Nanobody Recognition of a FeoA-like Domain

A tryptophan on one of the target's strands, with a phenylalanine beside it in the adjoining loop, is the most distinctive feature of this site. The target is a ferrous iron transporter FeoA-like domain-containing protein from Bacillaceae, and the binder is a nanobody. All structures and outcomes here are computed, and none has been tested by experiment.

Target: MDLHAVQLGEKVKVKDLQQVDALLMKRLNAFGVKEGCQVCMIQKGWFSGACIMECQGQKIGLRKKDLMNIKVEQL

Starting nanobody: QVQLQESGGGLVQAGDSLRLSCAASGRTFSINIYGWFRQAPGKEREFVAGIRVSDGSTHYADFVKGRFTISRDNVKNTVYLQMNSLKPEDTAVYYCAAGRETYTDGYYSYEIYWGQGTQVTVSS

The two are predicted to dock like this:
């Protein structure tokens, strides 16, 4: 499943980032988000439409379309 | 650390108005955005309205359609949501949120604080 399907507050593990574009991959690497990382969705649709994902205590903004390209699996 | 306390919820009839309040306290100096969110039974929490501290600019979810107004009192450090023309669909727990949005090297990061919520129930 992808990150778009994850319920708010549900913890999941990053399975596959192969569909992530180069810009998003650079952002994920900067925050230490890699295959195998535990993440959760904090909010879908923040001020001005951003989606907020948490990984390792850090909250980062993603576009709604980015959520569909981050593949995850249940813990 | 930031604490948020909502008040003003209640039971009203369709067409009525309510005003929600959210008092912010603690280390609020770095907070740059406040907002209201809501969660109806069986649904995910959704954005309602937001206000930027720096210039007072506002943003609303499409379903608001001019019925709600967010505002802020800088002196009291309190955020309000005026809700007019309430509908049964507006029934939800309403949450105040405070955020610190930081832009670094082409991406945004966040600190987010949530209130405990106040129930709004709109009967038909």
């Amino acid at each position: 499943m992808d990150l778009h399907a994850v319920q708010l507050g549900e913890k999941v593990k990053v399975k596959d980032l192969q569909q992530v574009d180069a810009l998003l991959m650079k952002r994920l690497n900067a925050f230490g988000v890699k295959e195998g990382c535990q993440v959760c969705m904090i909010q879908k649709g923040w001020f001005s439409g951003a989606c907020i994902m948490e990984c390792q205590g850090q909250k980062i903004g993603l576009r709604k379309k980015d959520l569909m390209n981050i593949k995850v699996e249940q813990l | 650390q930031v604490q948020l306390q909502e008040s003003g919820g209640g039971l009203v009839q369709a067409g009525d108005s309510l005003r929600l309040s959210c008092a912010a306290s603690g280390r609020t100096f770095s907070i740059n955005i406040y907002g209201w969110f809501r969660q109806a039974p069986g649904k995910e929490r959704e954005f309602v309205a937001g206000i930027r501290v720096s210039d007072g600019s506002t943003h609303y979810a499409d379903f608001v359609k001019g019925r709600f107004t967010i505002s802020r009192d800088n002196v009291k450090n309190t955020v309000y949501l005026q809700m007019n023309s309430l509908k049964p669909e507006d029934t939800a727990v309403y949450y105040c949120a405070a955020g610190r949005e930081t832009y670094t090297d082409g991406y945004y990061s966040y600190e987010i604080y949530w209130g405990q919520g106040t129930q709004v129930t709109v009967s038909s």

Numbering runs sequentially along each chain, not by an antibody scheme. Initially, target W46 meets binder F37, A97, Y110, I112 and W114, while target F47 meets binder I33, F47, R52 and H59. The binder's CDR3 also hydrogen bonds to the backbone of target strand residues K59 and G61 and reaches helical R27 and F31. Each mutant is compared with its parent, the best design so far, and all changes are in the binder.

1. With S57->I, Y108->D and Y110->I, predicted binding suffers greatly. No reliable pose emerges. In the parent, CDR2 residue 57 only grazes target F47, whereas Y108 and Y110 pair with the target strand and Y110 also packs against target W46, I52 and K59 to G61. The CDR3 changes are thus the likelier cause.

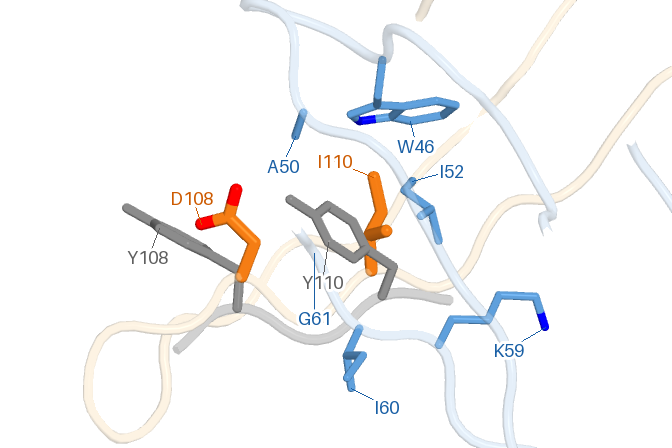
Y110->I and Y108->D overlaid on the parent's pose near target W46, I52 and K59 to G61, with old side chains gray, new ones orange and target residues blue. Here and below, any dashes link polar atoms that lie close in one sampled model; a bond that most other predictions lack is treated as absent in the text.

2. G106->D with Y108->W probably improves binding in the model. D106 gains a backbone hydrogen bond to target R27, and W108 keeps the backbone bond to target G61. Binder F37 gains target F47, while binder H59 and A97 lose their packing. Neither change can be credited alone, and both pass into the new parent.

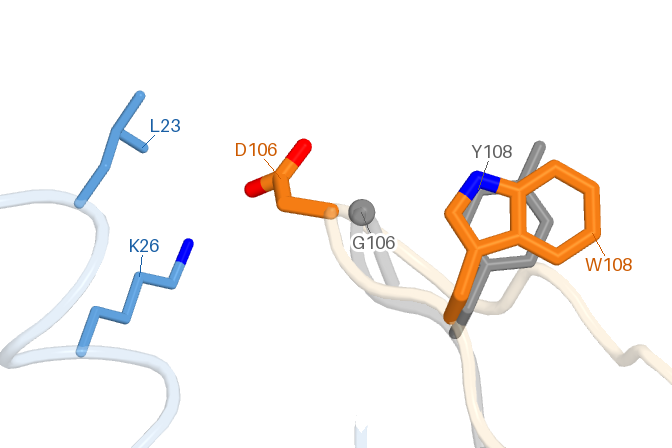
Y108->W and G106->D with target L23 and K26.

3. Bearing I33->P and D106->G, the binder is predicted to bind much less strongly. Its placement becomes uncertain. I33 in CDR1 had packed against target F47, and D106 had bonded to target R27. Proline may distort CDR1, although the reversion could also contribute.

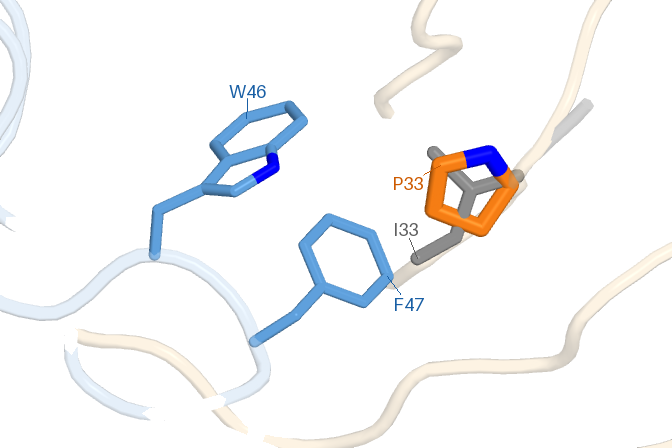
I33->P overlaid on the parent's pose beside target W46 and F47.

4. The D105->M, Y107->L variant is expected to bind far less strongly. D105 had no stable contact, while Y107 lay against target R27 and F31. With no dependable pose, the contacts cannot show why this more aliphatic CDR3 fares poorly.

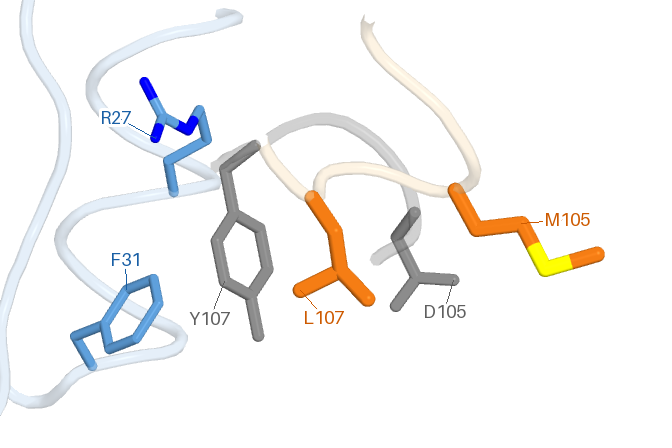
Y107->L and D105->M near target R27 and F31.

5. For F29->S, S109->T and I112->P, modelled binding suffers severely. The complex is not reliably defined. F29 and S109 offered little direct contact, but I112 packed against target W46, I52 and K59. Proline there plausibly disturbs both this packing and the CDR3 backbone.

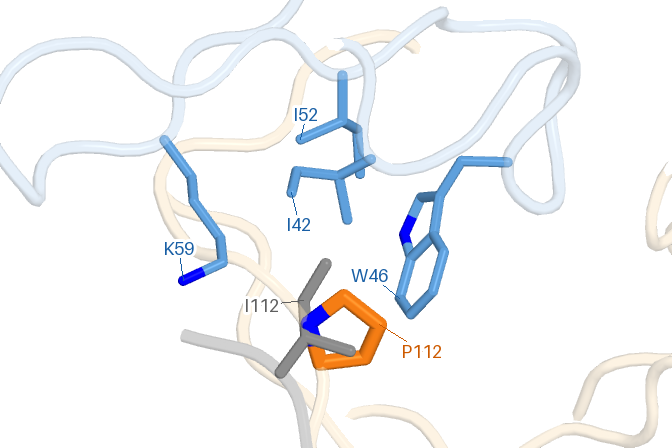
I112->P overlaid on the parent's pose near target W46, I52 and K59.

6. Y107->P with S109->A is predicted to impair binding heavily. No convincing pose remains. S109 only brushed target K59 and I60, whereas Y107 covered target R27 and F31. Proline removes that aromatic surface and may strain the neighbouring strand pairing.

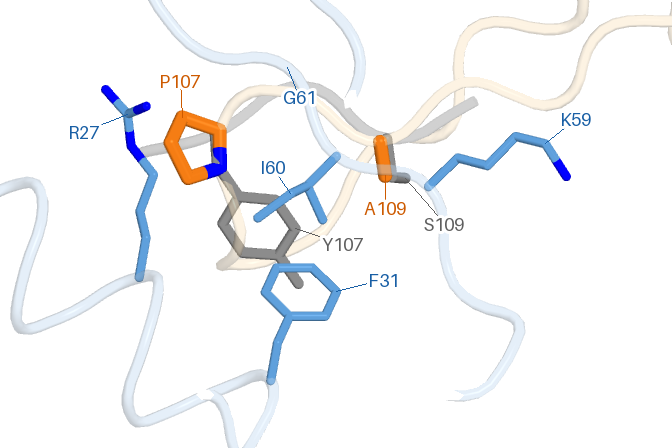
Y107->P and S109->A overlaid on the parent's pose near target R27, F31 and K59 to G61.

7. Carrying T28->I, D106->G and Y110->S, the binder has much weaker predicted binding. It cannot be placed with confidence. T28 had no lasting contact and D106 bonded through its backbone, so the likeliest loss is the Y110 ring, whose packing around target W46 and I52 serine cannot replace.

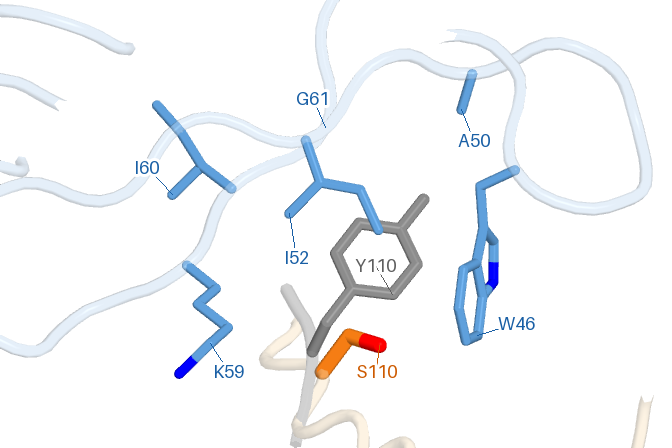
Y110->S overlaid on the parent's pose near target W46, I52 and K59 to G61.

8. The G35->N, G50->S, A97->G variant is expected to bind far less strongly. The original residues only skimmed target W46 or F47. Now N35 packs on W46, S50 packs on F47, and G97 loses contact. Binder F47 shifts to target G45 and W46, and binder R45 loses its backbone bond to target Q43. The added bulk may displace the target's aromatic pair.

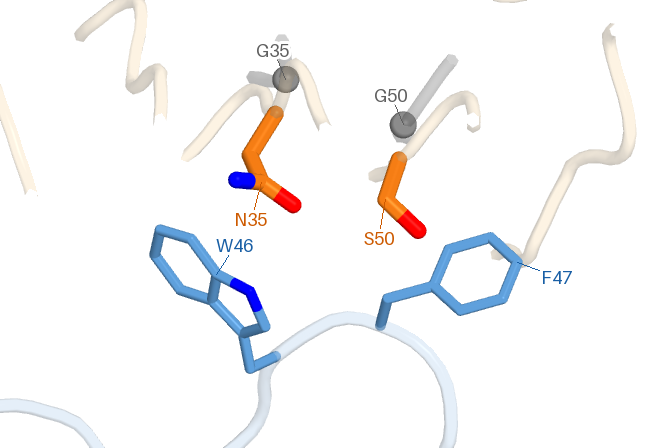
G35->N and G50->S beside target W46 and F47.

9. With D105->M, D106->G and Y107->L, predicted binding improves. M105 now packs against target A30 and F31, L107 adds target L28 to the tyrosine's contacts, and binder T104 gains target F31. G106 keeps the backbone bond to target R27. Only this glycine distinguishes the design from mutant 4, suggesting that its flexibility or lack of charge lets the hydrophobic side chains settle on the helix. All three changes enter the new parent.

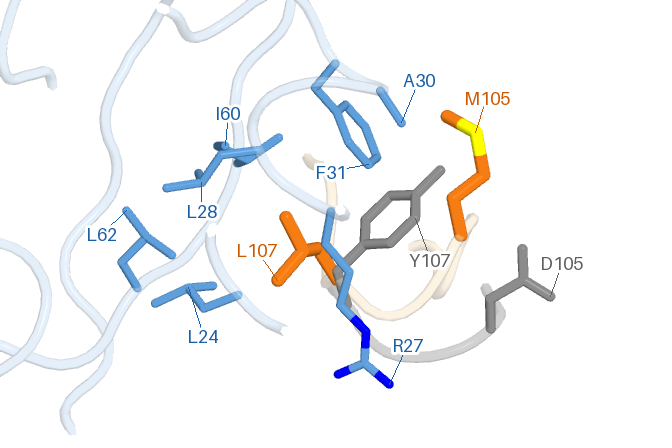
Y107->L and D105->M with target L24, R27, L28, A30 and F31.

10. The combination of I33->W, M105->E and L107->V sharply impairs computed binding. No trustworthy pose results. Glutamate puts charge where methionine met nonpolar target A30 and F31, valine may fall short of target L28, and tryptophan may crowd target F47.

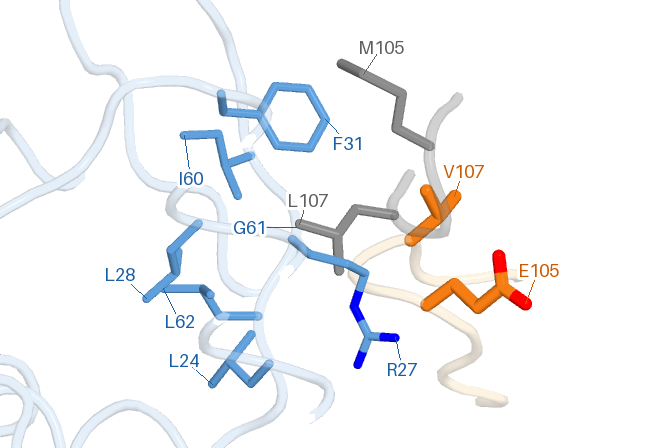
L107->V and M105->E near target R27, L28 and F31.

11. Bearing G106->P, Y110->S and I112->L, the binder is expected to bind much less strongly. Its position is unresolved. Proline restricts the backbone that bonded to target R27, while the other changes shrink or reshape the packing on target W46, I52 and K59. Any of these could be responsible.

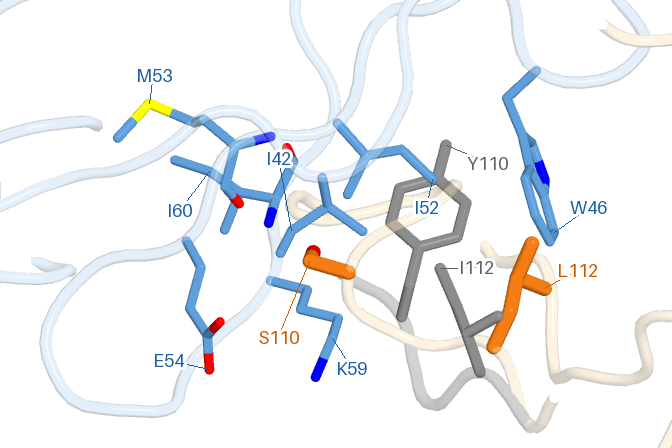
Y110->S and I112->L overlaid on the parent's pose near target W46, I52 and K59.

12. The E101->M, Y110->I variant binds far less strongly in the model. M101 trades a hydrogen bond to target W46 for packing. I110 retains target I52 and K59, including the backbone bond, but loses W46, I60 and G61. Strand pairing alone appears insufficient at this position.

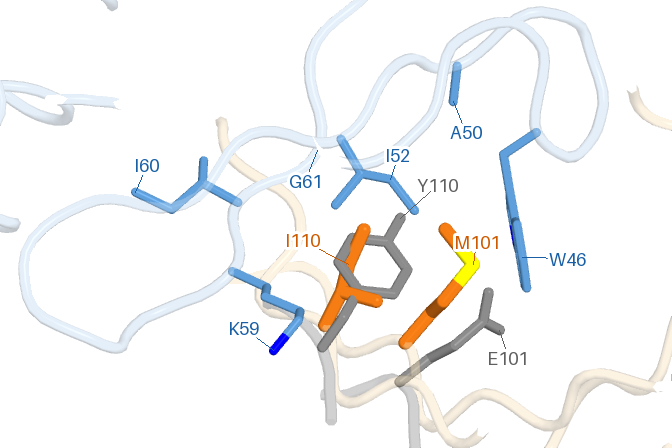
Y110->I and E101->M near target W46, I52 and K59 to G61.

13. With T104->V and W108->Y, predicted binding suffers greatly. Yet V104 still packs on target F31, and Y108 still bonds to target G61. Binder I33 gains target W46, while binder E101 loses its hydrogen bond to it. These small shifts do not readily explain so large a decline.

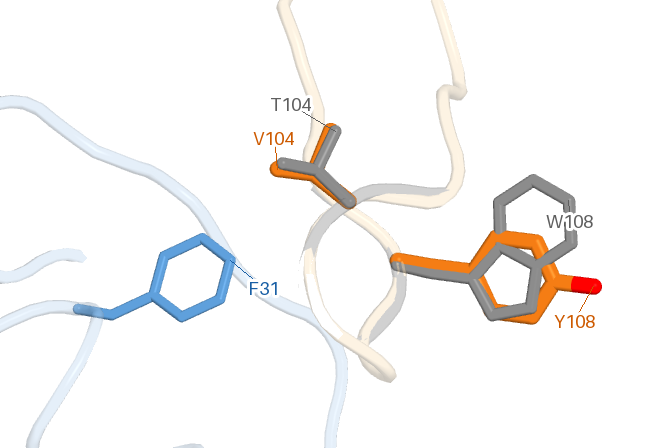
W108->Y and T104->V with target F31.

14. Together, I33->L, E101->Q and L107->D are predicted to impair binding severely. No firm pose is found. The first two conservatively alter contacts with target F47 and W46, respectively. Aspartate seems more disruptive, since it brings charge to target L28 and F31, even with R27 nearby.

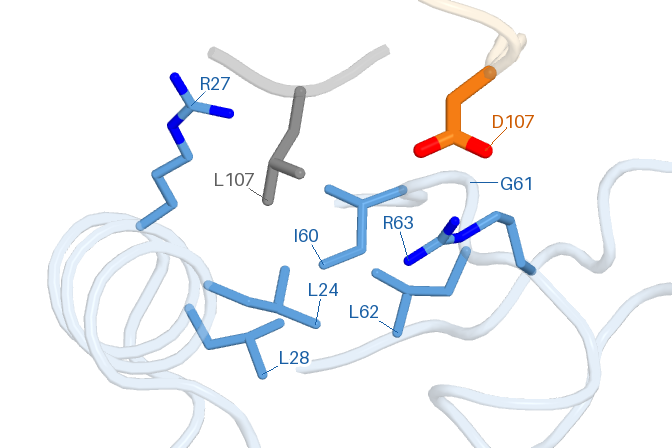
L107->D overlaid on the parent's pose near target L24, R27 and L28.

15. Carrying Y34->R and Y110->F, the binder has much weaker modelled binding. Residue 34 only grazes target F47 either way, and F110 keeps the tyrosine's contacts. Some packing is gained elsewhere, but G106 loses its bond to target R27. The missing hydroxyl or the new CDR1 charge may matter, though the contacts leave this open.

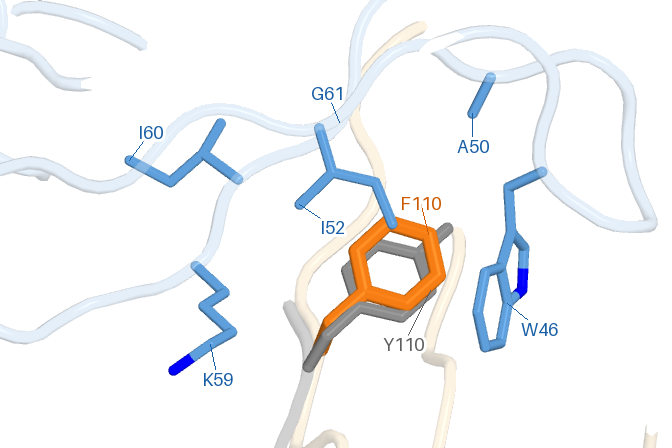
Y110->F near target W46, I52 and K59 to G61.

16. The M105->F, L107->Y, Y110->W variant is expected to bind far less strongly. It lacks a reliable pose. Larger rings replace residues fitted against the target's helix and strand, so crowding is plausible, although Y107 was accommodated in earlier parents.

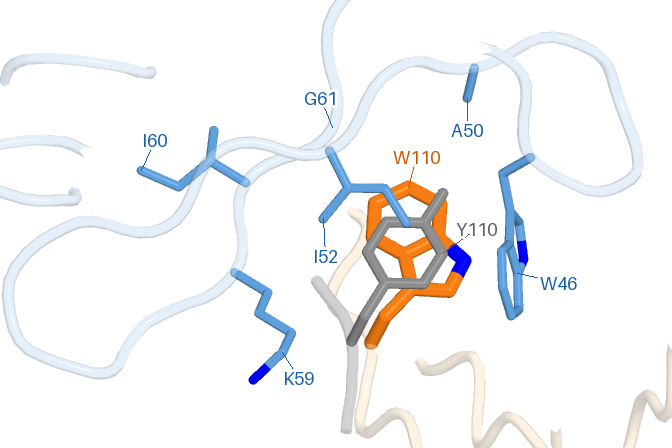
Y110->W near target W46, I52 and K59 to G61.

17. For G99->S, S109->D and Y110->I, computed binding suffers heavily. S99 and D109 turn glancing contacts into packing on target W46 and F31, respectively, but I110 again loses target W46, I60 and G61. Binder E44 also loses its salt bridge to target K44, and T104 leaves target F31, suggesting a wider shift.

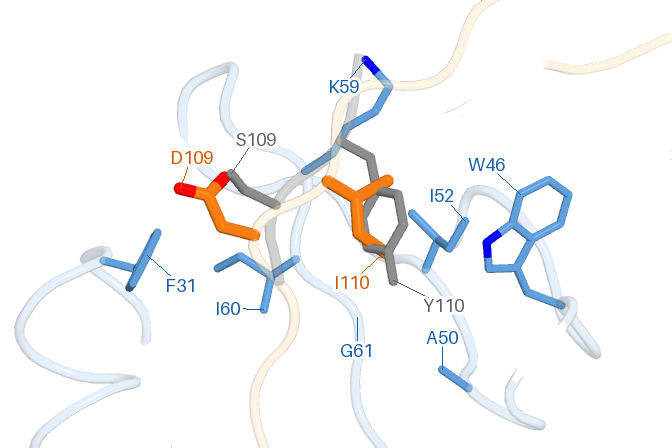
Y110->I and S109->D near target F31, W46, I52 and K59.

18. G106->S with Y110->F is predicted to impair binding greatly. F110 again preserves the tyrosine's contacts, but S106 loses the bond to target R27 and only brushes target L24 and L62. Serine may disfavor the loop shape that glycine permits, although the phenylalanine could share the blame.

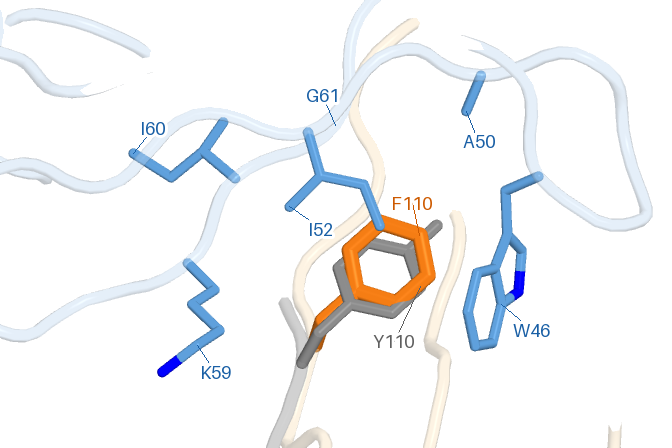
Y110->F with target W46, A50, I52 and K59 to G61.

The best design is mutant 9, which has a confidently modelled interface and far better predicted binding than the start. It carries D105->M, Y107->L and Y108->W, with G106 restored.

Final nanobody: QVQLQESGGGLVQAGDSLRLSCAASGRTFSINIYGWFRQAPGKEREFVAGIRVSDGSTHYADFVKGRFTISRDNVKNTVYLQMNSLKPEDTAVYYCAAGRETYTMGLWSYEIYWGQGTQVTVSS

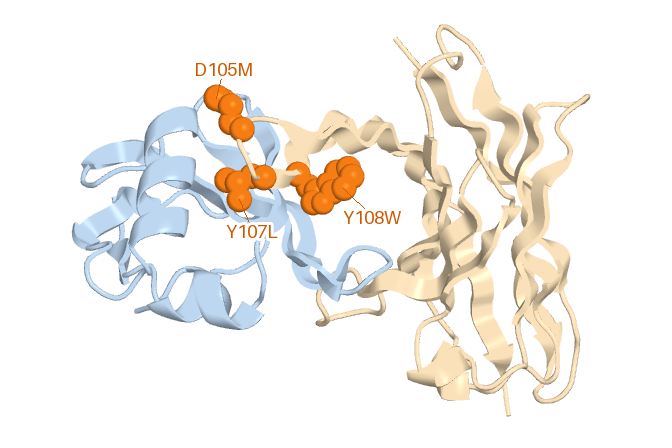
The final complex, with the target pale blue, the binder pale orange and side chains that differ from the start as orange spheres.

The predictions favor a binder that surrounds target W46 and F47 with hydrophobic residues, here I33, F37, F47, Y110, I112 and W114, with E101 hydrogen bonding to W46. CDR3 pairs with target G61 and K59 through the backbones of W108 and Y110. Tyrosine is preferred at 110, where every replacement accompanies a large predicted loss, though always alongside other changes. Against the target's helix, the models favor aliphatic M105 and L107, provided glycine lies between them. Framework E44 and R45 supply polar contacts to target L8 and I42 to K44. The predictions argue against prolines in the contacting loops, acidic replacements for M105 or L107, and extra bulk at binder positions 35 and 50.